Interviewer: How does the starting nanobody sit on its target, a DUF2442 domain-containing protein from Dyadobacter?

The target is: MLFQADDFEVEFEGMKVAIKVMNLAGRTVFQLTFPDGRKPLIISRSKVFDGHKVWMSIPEGRQSEAIPIGAKIVEHFQNTKSQ

The starting binder is: EVQLQASGGGLVQAGGSLRLSCAASGRTLDDYDVAWFRQAPGKEREFVTAIRELFDIPSYTDSVKGRFTISRDNAKNTVYLEMNSLKPEDTAVYYCATAPLRSRRDLPNPSEWDYWGQGTQVTVSS

Predicted starting complex, target first:
């Protein structure tokens, strides 16, 4: 199976969560797919009024997953810069 | 479609500073990777720096680390290149370029970048 350029995996709670980078209405979002059968989740990184960026879940109510998985996504982008 | 305009070049003495601007229109840069390239006379276009805007992750070519800083003014949809301790070897036409965020990007490869601004000349005298 050929590797897709925008897809990657992150480790969360001992499982590999598949991440797809997507564009939704002109904004970058991340679709999370779980191997344990829970419903897929879309998360986005948004700037709040004080300038900090936070992770939000779509649908709302899964921030406890969005925040730690989002941190792993940041690590991925920090580690995959090419030369 | 994104349109880019680079500006802020000029003539400066060695050791001096300049700030280049890359103003974008058409779309916000919030979800883009943005880069600066430069081209000296008789040389190929070379990578200088890039930033992954969504994550505020910068990368620099070795020859400019510690001297150049890439940054963003979110209110103006503009990316800056602050150049300090300039050397005659920094003399070049500077170009900004952008492409949508991708998981992987070969930063030095110009074909990885979708939209390019016209260049702005930087000349550093001895």
């Amino acid at each position: 199976m050929l590797f897709q350029a925008d897809d990657f995996e992150v480790e969360f709670e001992g499982m590999k969560v598949a991440i797809k980078v997507m564009n939704l209405a002109g904004r970058t979002v991340f679709q999370l797919t779980f191997p344990d059968g829970r419903k897929p989740l879309i998360i986005s990184r948004s700037k709040v009024f004080d300038g900090h960026k936070v992770w939000m879940s779509i649908p709302e109510g899964r921030q406890s997953e969005a925040i730690p998985i989002g941190a792993k996504i940041v690590e991925h982008f920090q580690n995959t810069k090419s030369q | 479609e994104v349109q880019l305009q680079a500006s802020g070049g000029g003539l400066v003495q060695a050791g001096g500073s300049l700030r280049l601007s890359c103003a974008a229109s058409g779309r916000t840069l919030d979800d883009y990777d943005v880069a600066w390239f430069r081209q000296a006379p008789g040389k190929e276009r070379e990578f200088v720096t890039a930033i992954r805007e969504l994550f505020d992750i910068p990368s620099y070519t070795d020859s400019v680390k510690g001297r150049f800083t890439i940054s963003r003014d979110n209110a103006k949809n503009t990316v800056y290149l602050e150049m300090n301790s300039l050397k005659p070897e920094d003399t070049a036409v500077y170009y900004c370029a952008t492409a949508p965020l991708r998981s992987r990007r070969d930063l030095p490869n110009p074909s990885e970048w979708d939209y390019w601004g016209q260049g702005t000349q930087v000349t550093v005298s001895s």

Designer: All structures and outcomes here come from comparing computed models, not from measurements. Numbering is sequential along each chain, without an antibody scheme.

In CDR2, the binder's F55 nestles among the target's F30, R45, W55, I73, V74 and F77, and its L54 lies against target T28, F30 and R45. Binder R52, I57 and L101 also meet target F77. CDR1 holds target R27 and T28, while CDR3 reaches target F3, D6, T80 and S82.

Interviewer: Is the first round's mutation, R104K, likely to harm binding?

Designer: Yes, it is predicted to. This CDR3 arginine rests against target F3, and with lysine the binder cannot be placed reliably. Both are positive, so charge alone seems insufficient here.

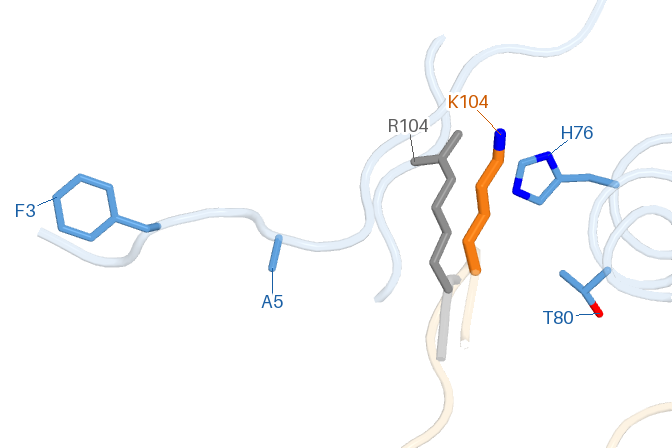
R104K is shown near target F3, A5, H76 and T80, with the old side chain gray, the new one orange and target residues blue. Only one of the repeated predictions is pictured each time, with dashes for its possible hydrogen bonds; the text counts only contacts that most of the models share.

Interviewer: Is the binder weaker or stronger with I57F?

Designer: Far weaker, by prediction. The CDR2 isoleucine fits against target F77 and Q78, whereas the variant has no dependable pose. Phenylalanine is also hydrophobic, but its ring may be the wrong shape for this helix surface.

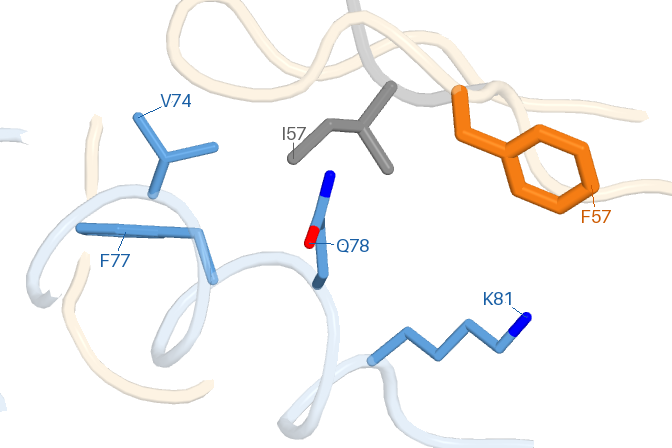
I57F is laid onto the earlier pose, beside target V74, F77, Q78 and K81.

Interviewer: Would I57Y be a gain or a loss?

Designer: A large predicted loss. Again, no trustworthy arrangement replaces isoleucine's contact with target F77 and Q78. Adding a hydroxyl does not rescue the ring, which suggests a problem of fit.

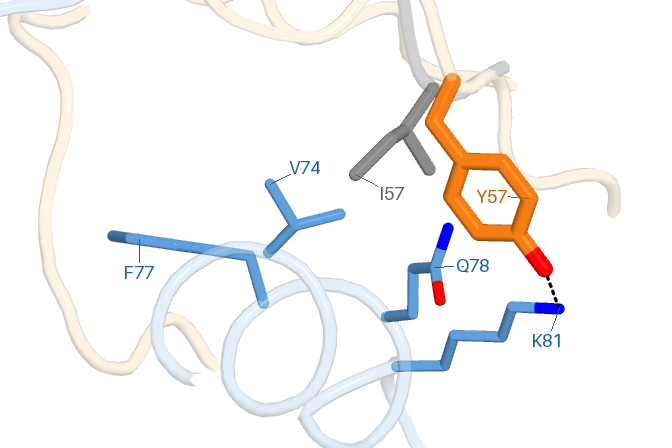
I57Y appears with target V74, F77, Q78 and K81.

Interviewer: Does the binder attach better after R105Q?

Designer: No, it is expected to attach less well. This CDR3 arginine has no consistent target partner, yet the pose becomes uncertain with glutamine. The contacts do not explain why.

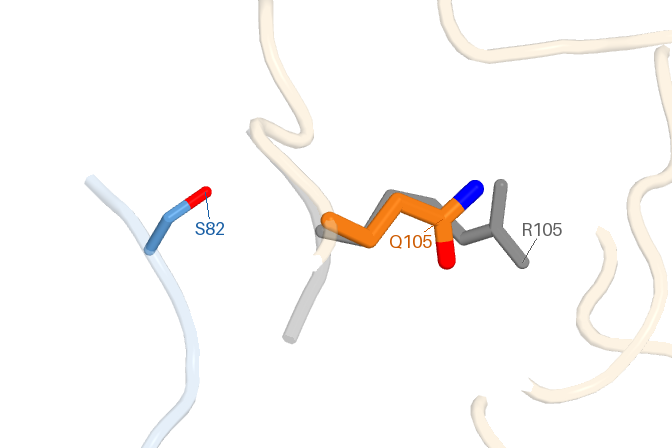
R105Q is laid onto the earlier pose, near target S82.

Interviewer: Is D31E likely to be harmful?

Designer: Yes, modelled binding falls. In CDR1, aspartate forms a salt bridge with target R27 and a hydrogen bond to the backbone of target T28. Glutamate leaves the binder's placement in doubt. It keeps the charge, but its extra carbon may push the carboxylate out of position.

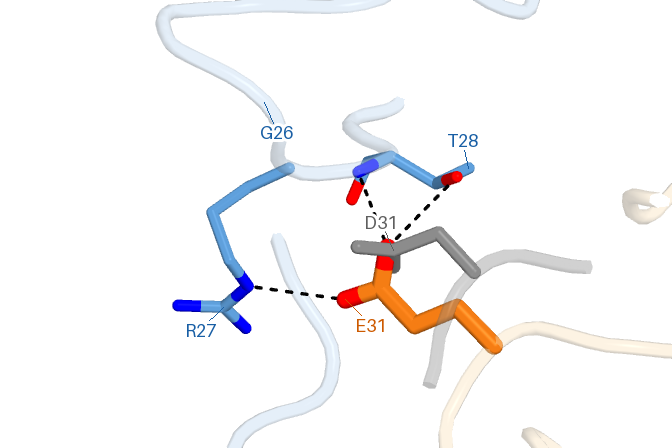
D31E is shown with target G26, R27 and T28.

Interviewer: Weaker or stronger with L101Q?

Designer: Weaker in the prediction, so the starting design remains the best design so far. This CDR3 leucine leans on target F77, and the glutamine variant finds no convincing pose. A polar amide probably suits that aromatic surface less well.

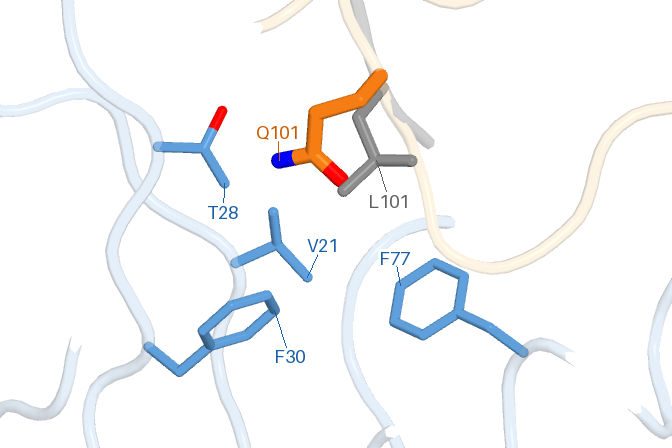
L101Q is laid onto the earlier pose, among target V21, T28, F30 and F77.

Interviewer: Would L29D, R105T and P108S together be a gain or a loss?

Designer: A predicted gain, and all three carry forward. In CDR1, D29 grazes target G26 and R27, where leucine has no stable contact. In CDR3, T105 newly brushes target T80 and K81, and S108 adds target K81 to proline's light contact with S82 and Q83.

Elsewhere, binder L107 gains contact with target T80 and a backbone-to-backbone hydrogen bond with target K81, and framework F47 meets target S82. Binder L54 loses its backbone bond to target R45. Replacing the rigid proline may let CDR3 settle along the target's tail, but no single mutation can take the credit.

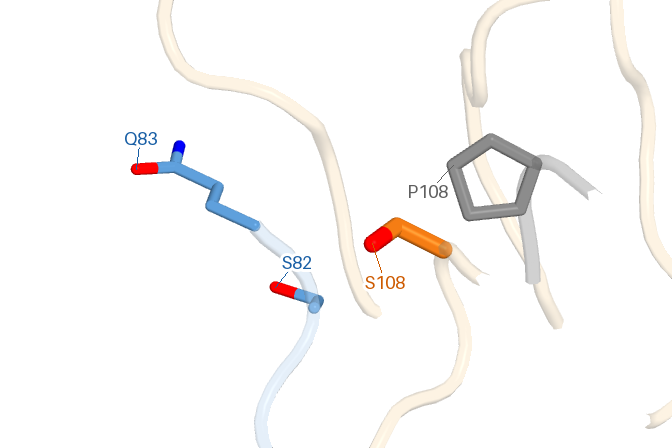
P108S appears beside target S82 and Q83.

Interviewer: Does that design attach better after E53N?

Designer: No, it is predicted to attach about as before, so glutamate stays. Either residue at this CDR2 position bonds to target K53 through its own backbone, which may be why the swap matters little.

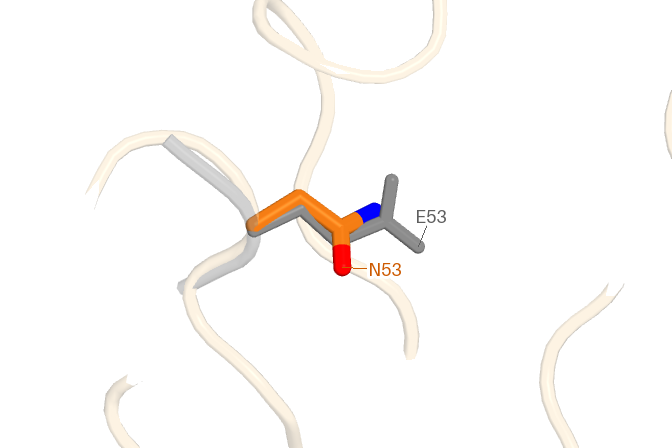
E53N is shown with no target residue close enough to draw.

Interviewer: Is D106N likely to hurt binding?

Designer: No, it is predicted to help, and it joins the best design so far. This CDR3 residue lies against target K81 before and after. Asparagine keeps the size and removes the negative charge, but the contacts do not reveal why that helps.

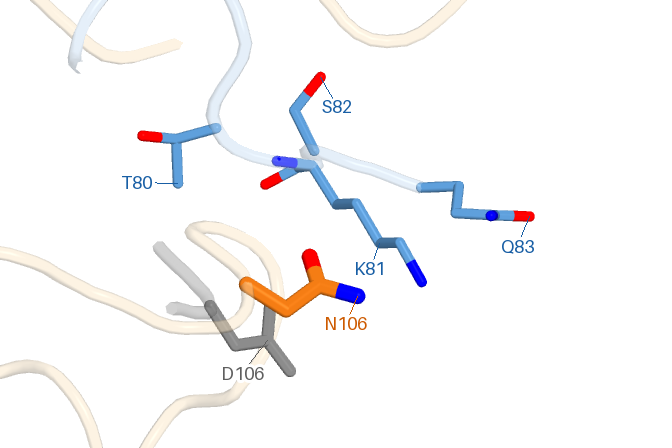
D106N is shown along target T80, K81, S82 and Q83.

Interviewer: Weaker or stronger with A99R?

Designer: Much weaker, as modelled. Neither residue at this CDR3 position makes lasting contact with the target. Binder S103 gains contacts with target D6, F8 and F77, but binder F47 leaves target S82 and binder N106 leaves target K81. The bulky arginine may act indirectly by rearranging the loop.

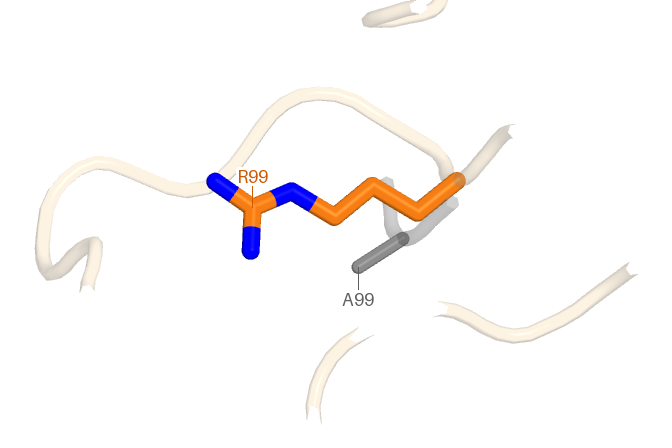
A99R is shown with no target residue within drawing range.

Interviewer: Would S59D be a gain or a loss?

Designer: A computed loss. The CDR2 serine only skims target S82, while aspartate hydrogen-bonds to it, and binder S103 gains contacts with target D6 and F8. However, binder N106 loses target K81, and binder L107 loses both target T80 and its backbone bond with K81. The new bonds seem to cost more in CDR3 than they return.

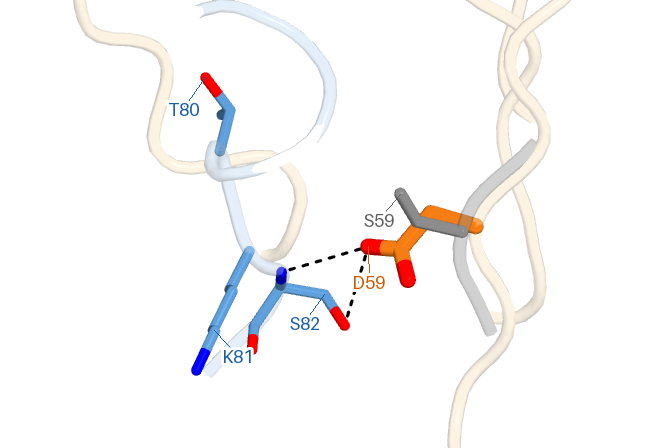
S59D appears with target T80, K81 and S82.

Interviewer: Does the binder attach better with E53Q, L54M and I57R together?

Designer: No, far less well by prediction. Within CDR2, Q53 keeps the backbone bond to target K53, and M54 adds contact with target T28 and a backbone bond to target R45. R57 still touches target Q78 but trades F77 for V74.

Binder D30 gains a salt bridge with target K53, yet CDR3 loses hydrogen bonds to target H76 and K81. Losing isoleucine's fit is a plausible cause, though this round cannot separate the mutations.

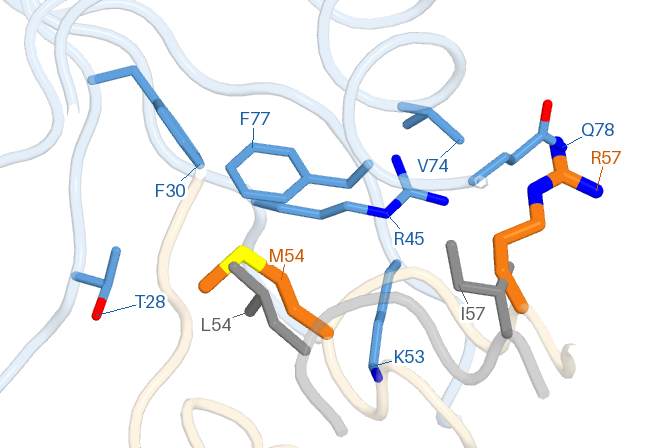
L54M and I57R are shown with target T28, F30, R45, K53, V74, F77 and Q78.

Interviewer: Is R52I likely to be harmful?

Designer: No, the prediction is that it helps, and it is kept. The CDR2 arginine touches target F77 and hydrogen-bonds to its backbone and to target T80, while isoleucine has no regular target partner.

Meanwhile, binder R102 meets target D6, binder S103 meets target F8, and binder R72 no longer sits close to the like-charged target K53. Perhaps the smaller, neutral residue lets the binder seat itself more comfortably, outweighing the lost bonds.

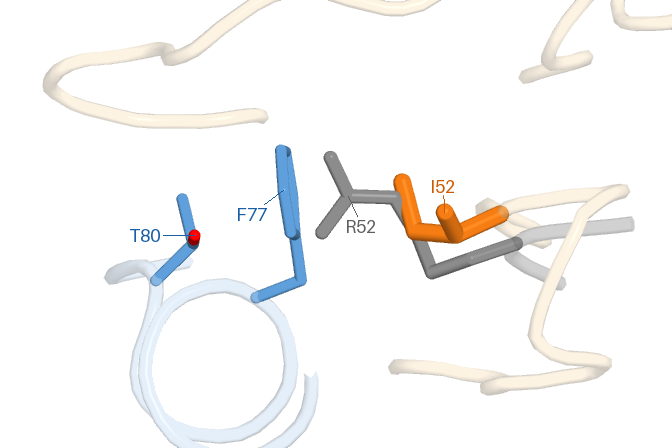
R52I appears near target F77 and T80.

Interviewer: Weaker or stronger with D29F, I57L and L101V?

Designer: Far weaker, the prediction says, with no reliable pose. In the best design so far, D29 hydrogen-bonds to target N23, I57 meets target F77 and Q78, and L101 lies against target T28, F30 and F77. Phenylalanine cannot make that side-chain bond, and the other mutations alter branching or reach. Any of them could contribute.

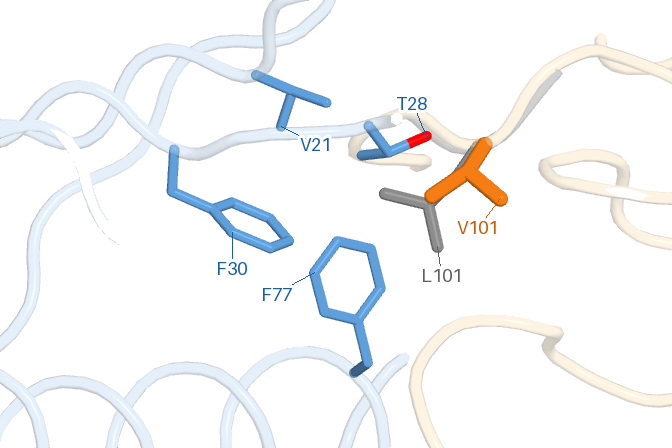
L101V is laid onto the earlier pose, among target V21, T28, F30 and F77.

Interviewer: Would R104K be a gain or a loss on the current design?

Designer: A large loss in predicted binding. The arginine now only brushes target T80, yet lysine again leaves the pose unresolved. So light a contact does not account for the effect.

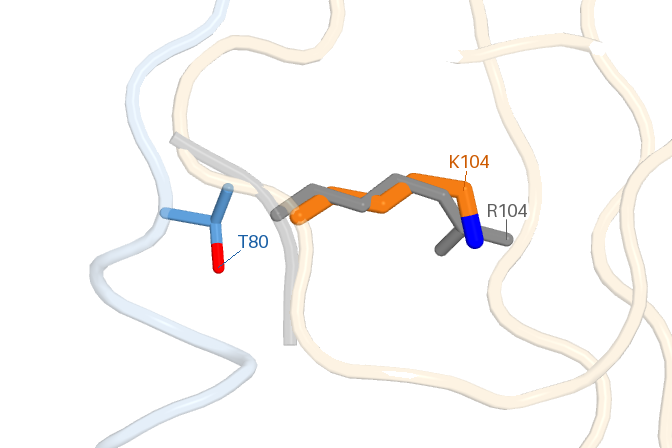
R104K is laid onto the earlier pose, near target T80.

Interviewer: Does the binder attach better after L101I?

Designer: No, it is expected to attach much less well. Leucine spans target T28, F30 and F77, while the isoleucine variant cannot be positioned with confidence. The two are hydrophobic and equal in size, so where the side chain branches probably matters.

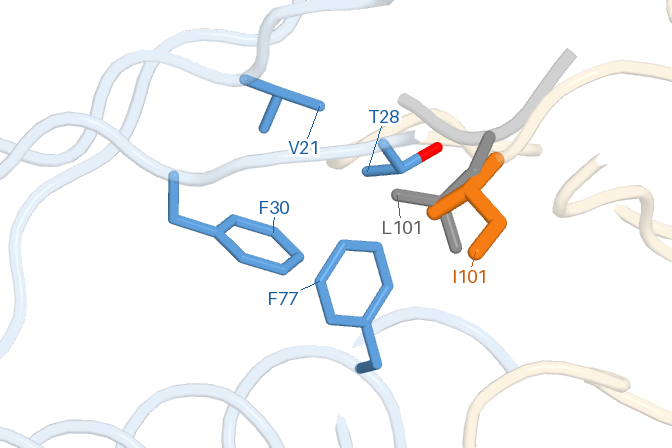
L101I is shown with target V21, T28, F30 and F77.

Interviewer: Is I57F likely to be harmful in this background?

Designer: Yes, severely so in the prediction. Isoleucine's contacts with target F77 and Q78 disappear, and the ring finds no steady replacement. The pose shifts: binder L54 moves against target W55 and V74, binder F55 loses target F30, and framework F47 loses target S82. The original arrangement apparently accommodates a ring poorly.

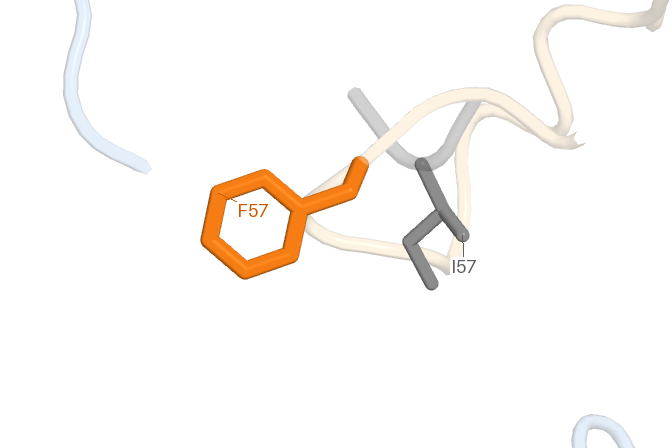
I57F is shown with the old binder laid onto the new pose and no target residue close enough to draw.

Interviewer: Which design is best overall?

Designer: The one carrying L29D, R52I, R105T, D106N and P108S. Its predicted binding is far better than the starting design's, and its interface is modelled with confidence.

Its sequence is: EVQLQASGGGLVQAGGSLRLSCAASGRTDDDYDVAWFRQAPGKEREFVTAIIELFDIPSYTDSVKGRFTISRDNAKNTVYLEMNSLKPEDTAVYYCATAPLRSRTNLSNPSEWDYWGQGTQVTVSS

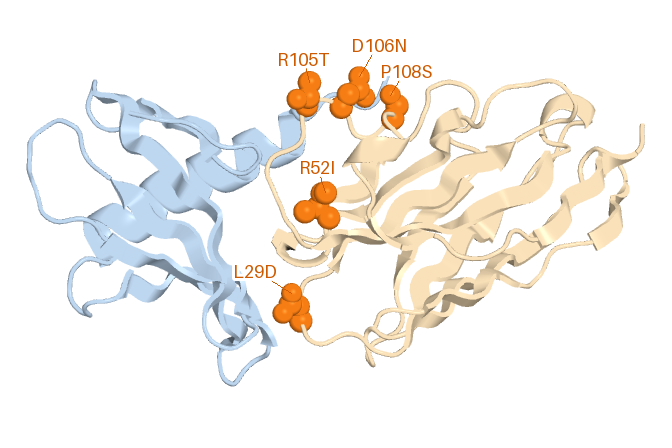
The whole final complex shows the target in pale blue and the binder in pale orange, with side chains that differ from the start as orange spheres.

Interviewer: What does this target want from a binder?

Designer: The predictions favor a closely fitted hydrophobic core around target F30 and F77, made of the binder's aromatic F55, leucines at 54 and 101, and isoleucine at 57. The case for F55 and L54 rests on their contacts, since neither is changed alone.

Around that core, they favor short polar side chains. Binder D29 and D31 hydrogen-bond to target N23 and T28, and binder S103 to target H76. The target's tail, T80 to Q83, is held by the binder's neutral N106, by L107 with its backbone bond, and by framework F47 and D62. Isoleucine is preferred to arginine at binder position 52, and arginine to lysine at 104.

They argue against rings at binder position 57, glutamine or isoleucine at 101, a longer acid at 31, arginine at 99 and aspartate at 59. Even conservative swaps can lower predicted binding, and a new hydrogen bond seems a poor trade when it loosens CDR3's hold on the target's tail.